Mutating a minibinder against a DUF1311 domain-containing protein

An aspartate sits on a helix of our target, a DUF1311 domain-containing protein, placing a negative charge right beside a patch of isoleucine and leucine. Our 64-residue minibinder lays its first helix across both, with loops and a strand reaching the surface nearby. All structures here are modeled, so read every effect on binding as a prediction rather than a measurement.

Target sequence: MQRHLLILSSLAVLAQPASAQSSDAEADLATIRTCLSDQADDPRSCIGTVANPCQDAPGGASTIGIDTCLGRETAAWDTLLNKSYKIAVASAETMDKRLASDGIYEPGVAAALVKAQRAWIAYRDAECDRRYELFKEGTIRTNIASDCVLELTARRAIEFRGEE

Starting binder: MKIDEIKNDKVYIQAFRIYQKVKRETDASGPTIRAKRRGNLVRVEYYLNPDAKEPVGILDLIDD

Each variant is made from the template, meaning the best design so far, and compared with it. Mutations are always in the binder.

1. Q: Claim: the variant with K23→P and V44→A binds about as well as the template. True or false? A: False; it is predicted to bind far worse. Binder K23, on the first helix, forms salt bridges with target D147 and E151, despite the like charge of target R131 nearby. The variant has no reliable placement on the target. Proline removes the charge and tends to break helices, a plausible cause, but V44→A, away from the interface on the second strand, may contribute.

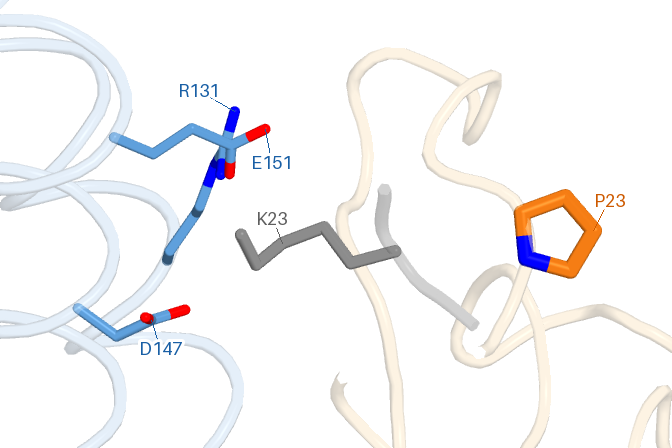
K23→P near target R131, D147 and E151, with the variant laid onto the template's pose, the old side chain gray, the new one orange and target residues blue. Dashes in these pictures mark polar contacts in a single prediction; a bond that most other predictions lack is treated as absent in the text.

2. Q: Assume Y12→V, I13→V and F16→G are introduced. Is binding predicted to drop? A: Yes, steeply. These helix residues all rest against target I66. Binder Y12 also hydrogen-bonds to target N143, while F16 reaches the target's L70 and I140. No dependable complex emerges for the variant. Smaller side chains probably leave this hydrophobic patch uncovered, though we cannot single out one mutation.

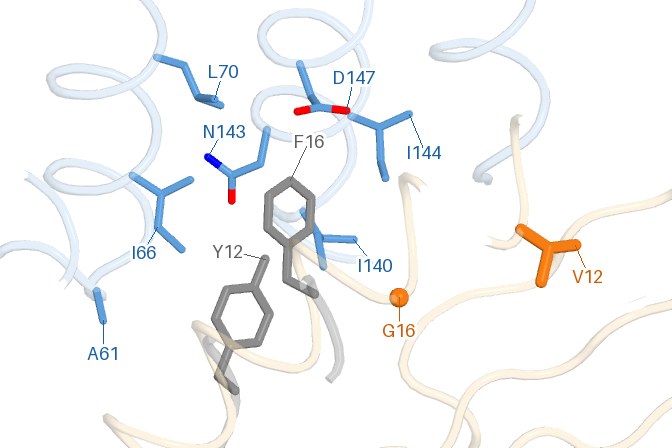
F16→G and Y12→V with target A61, I66, L70, I140, N143, I144 and D147.

3. Q: If we introduce K10→E, should we expect the binder to improve? A: No, expect a decline. Neither side chain at this helix position holds a steady target contact. Elsewhere, binder Q20 gains a hydrogen bond to target Q55, but binder D4 loses one to target T139, and Y12 leaves target I66. The charge reversal may act indirectly by shifting the fit.

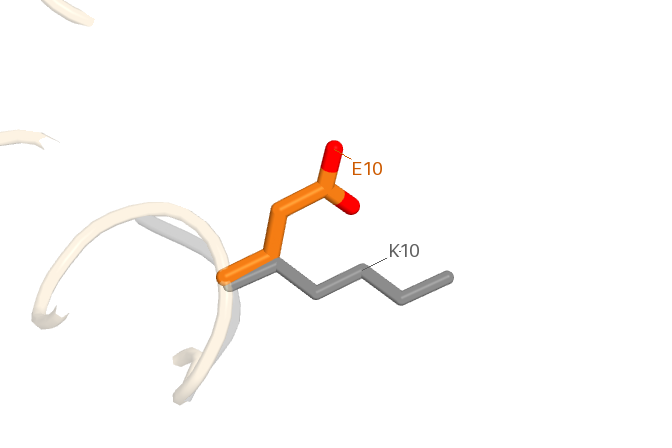
K10→E, with the old binder laid onto the new pose and no target residue close enough to draw.

4. Q: How would you rate G30→V for binding? A: Probably harmful, by prediction. The loop glycine only grazes target R130 and L134, whereas valine settles against target R131, L134 and F135. However, binder D27 loses its salt bridge to target R155, and binder I33 leaves target F135. In this template, the losses may outweigh the added packing.

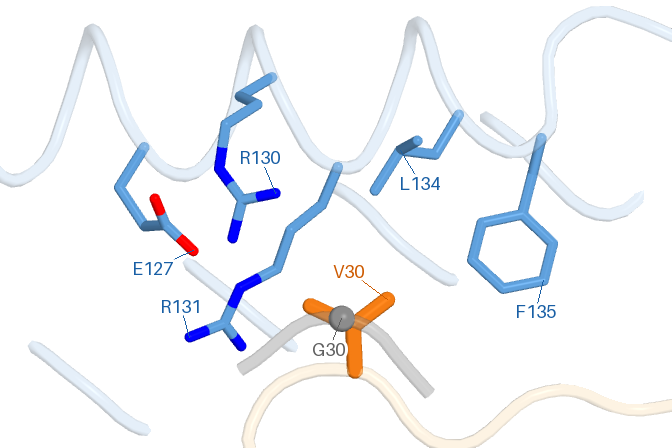
G30→V with target E127, R130, R131, L134 and F135.

5. Q: Claim: S29→P with D51→E leaves binding about the same. True or false? A: False; the variant is predicted to bind better. The backbone of binder S29 hydrogen-bonds to target R130 and R131, and proline keeps only the R131 bond. Loop position 51 has no lasting contact before or after, and binder R24 stops packing against target I47. The contacts do not explain the gain. Proline may usefully stiffen its loop, but the mutations are not tested separately. Both enter the template.

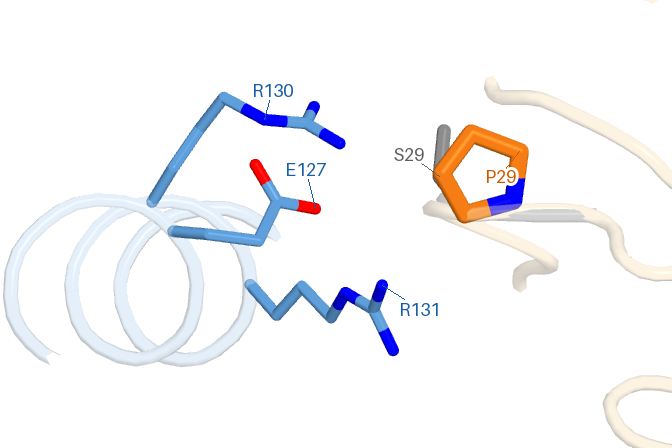
S29→P with target E127, R130 and R131.

6. Q: Suppose we make T26→I. Is binding predicted to fall? A: Yes, sharply. Binder T26, at the end of the first helix, has no regular target partner, yet the variant cannot be placed with confidence. Contacts offer no explanation; perhaps the binder's own shape depends on this small polar residue.

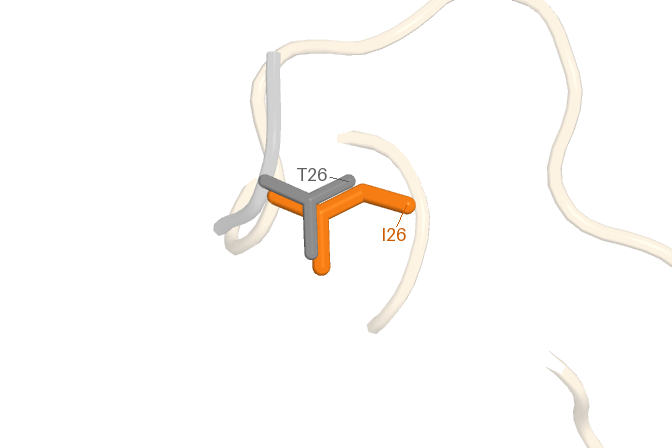
T26→I, with no target residue close enough to draw.

7. Q: With P29→R and G30→I, should we expect improvement? A: No, expect a large decline. Arginine keeps the backbone hydrogen bond to target R131, and isoleucine leans on target R130, which glycine only brushed. These modest changes hardly account for the result. Losing proline's rigidity while adding bulk may disfavor the loop's bound shape.

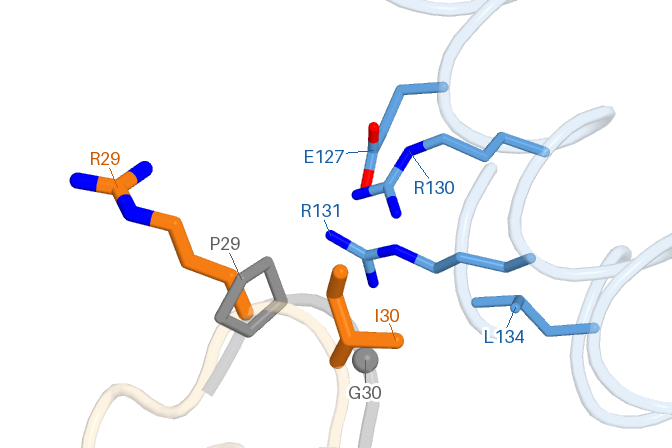
P29→R and G30→I with target E127, R130, R131 and L134.

8. Q: How do P31→L, V42→I and E45→F rate together? A: Very harmful to predicted binding. Binder P31, in the loop, skims target F135, while positions 42 and 45 on the second strand make no steady contact. The variant yields no convincing complex. A disturbed binder fold is possible, but the responsible mutation is unknown.

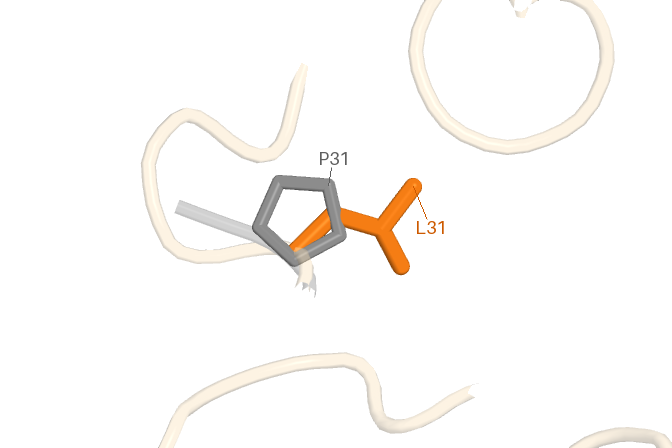
P31→L, with the variant laid onto the template's pose and no target residue close enough to draw.

9. Q: Claim: the M1→E variant and the template bind about equally. True or false? A: False; modeled binding is far worse. Binder M1 touches target F135 in the starting design but has no stable contact in this template, and neither does glutamate. Binder D9 loses contact with target S62, and binder R17 loses its hydrogen bond to target Q55. The effect seems indirect, and its size is unexplained.

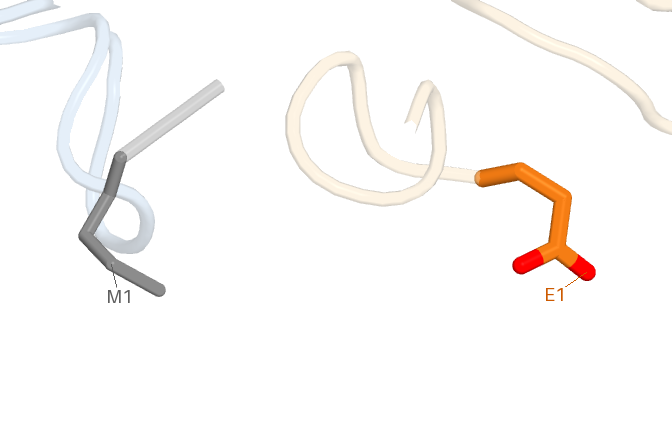
M1→E, with the old binder laid onto the new pose and no target residue near enough to show.

10. Q: Assume D27→H and I33→A are introduced. Does predicted binding drop? A: Yes, greatly. Binder D27, in the loop, pairs with target R44 and R155, and I33 on the first strand lies against target F135 and I140. The variant's position is uncertain. Histidine lacks the negative charge and alanine the hydrophobic reach, so either loss could matter.

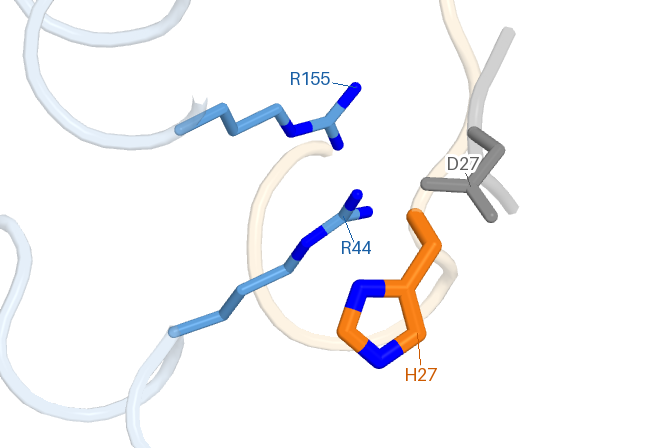
D27→H with target R44 and R155.

11. Q: If we introduce D9→F and I33→T, should the binder improve? A: No, expect much weaker binding. Binder D9, just before the helix, fits against the target's small loop residues A61 and S62. No trustworthy arrangement is found for the variant. Phenylalanine may crowd that loop, or polar threonine may be a poor replacement for isoleucine against target F135 and I140.

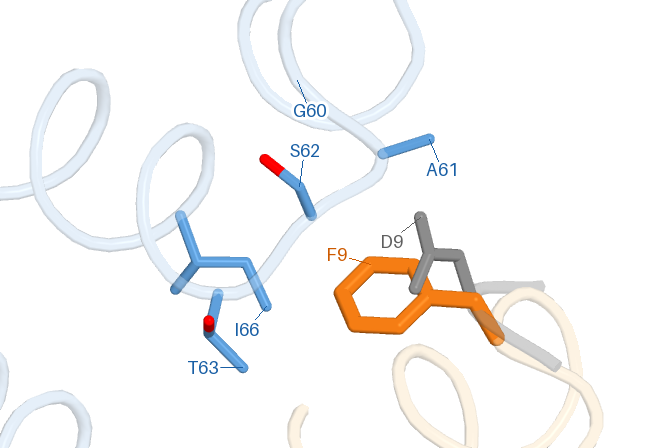
D9→F with target G60, A61, S62, T63 and I66.

12. Q: What rating does R17→G deserve? A: Strongly harmful, the prediction says. From the helix, binder R17 hydrogen-bonds to target Q55 and the backbone of target N52, and forms a salt bridge with target D56. The variant has no well-defined binding position. Glycine cannot supply those side-chain bonds and may also loosen the helix.

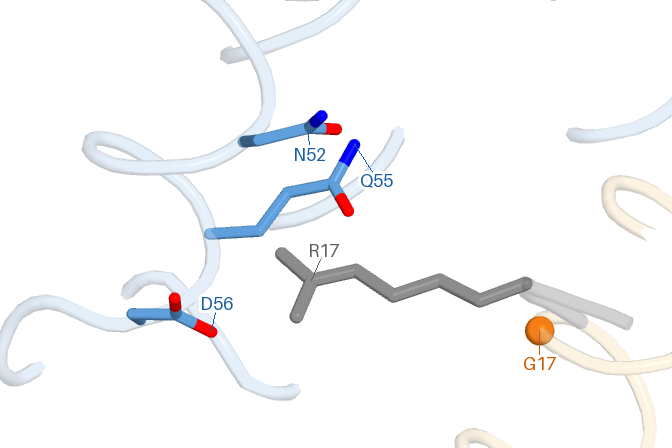
R17→G with target N52, Q55 and D56.

13. Q: Claim: the R17→W variant binds about as well as the template. True or false? A: False; it is computed to bind far worse, again without a reliable complex. Tryptophan offers bulk but no positive charge for target D56. Taken with glycine, this suggests that arginine's charge and hydrogen bonding matter more than size alone.

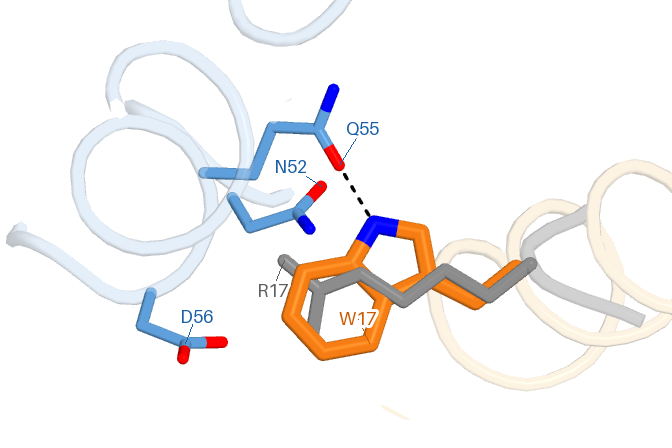
R17→W with target N52, Q55 and D56.

14. Q: Suppose T32→F is introduced. Is binding predicted to drop? A: No, it is predicted to stay level. On the first strand, threonine touches target F135, whereas phenylalanine touches target L134. Binder P29 also gains packing against target R131. Trading one hydrophobic neighbor for another appears to bring no net benefit, so the template keeps T32.

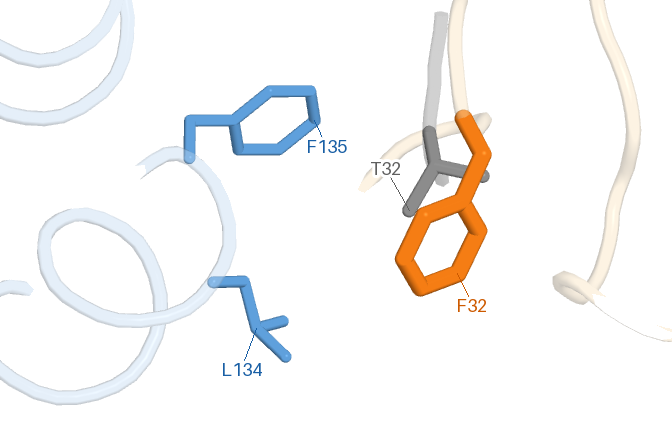
T32→F with target L134 and F135.

15. Q: If we make G57→A, should we expect a better binder? A: Yes, improvement is expected. Neither residue at this third-strand position steadily touches the target, so contacts give no reason. Alanine is less flexible than glycine and may stabilize the strand. A57 joins the template.

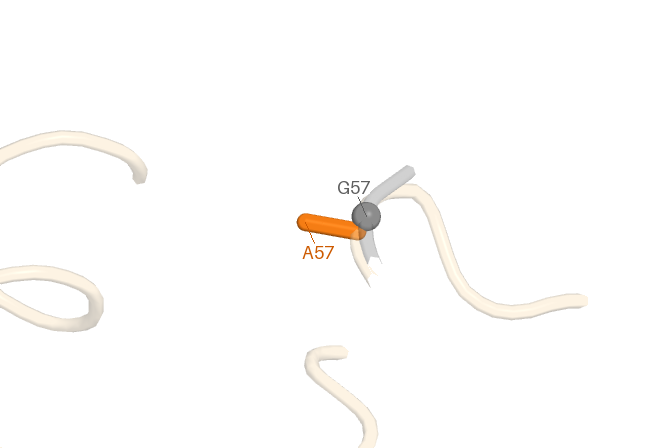
G57→A, with no target residue close enough to draw.

16. Q: How would you rate I13→S, G30→V and P31→L together? A: Beneficial for predicted binding. On the helix, I13 touches target Q55, A61 and I66, and serine retains only A61. In the loop, valine replaces glycine's glancing contacts with packing against target R131, L134 and F135, while leucine, like proline, just skims F135. Binder K2 gains a hydrogen bond to the backbone of target E137, R17 adds one to target N52, and D4 meets target G138, although F16 leaves target L70. Both loop mutations appear in earlier unsuccessful variants, so context seems to matter, and no single change can take the credit. All three are kept.

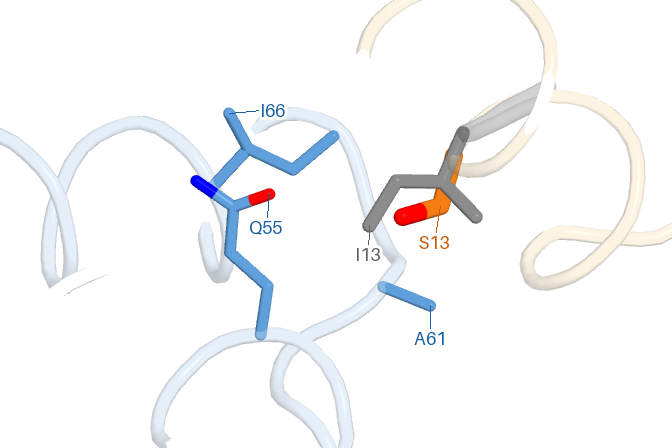
I13→S with target Q55, A61 and I66.

This last variant is the best overall. It carries I13→S, S29→P, G30→V, P31→L, D51→E and G57→A, has a confidently modeled interface, and is predicted to bind far better than the start.

Final binder: MKIDEIKNDKVYSQAFRIYQKVKRETDAPVLTIRAKRRGNLVRVEYYLNPEAKEPVAILDLIDD

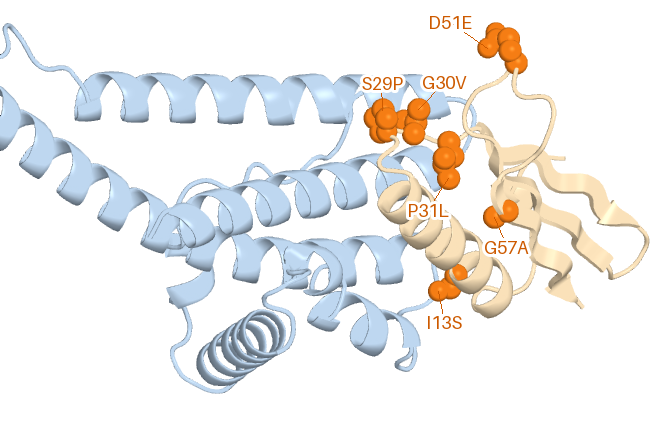
The final complex, with the target pale blue, the binder pale orange and side chains that differ from the start as orange spheres.

So what does this target want? The predictions favor a helix with aromatic Y12 and F16 over the target's I66, I140 and N143, arginine at 17 for target N52, Q55 and D56, and polar Q20 and positive K23 facing target D147, our opening aspartate. Beyond the helix, they favor acidic D27 beside target R155, a backbone hydrogen bond from P29 to target R131, and hydrophobic I33 against target F135. Valine at 30 is favored only alongside the later changes. Of these preferences, R17 is the most directly tested; the others rest on combined mutations or modeled contacts.

The predictions argue against putting proline or glycine in the helix's binding face, removing its charged contacts, or shrinking the hydrophobic anchors. They also disfavor glutamate at binder positions 1 and 10 and isoleucine at 26, while favoring alanine at 57, so even positions without a steady target contact need care.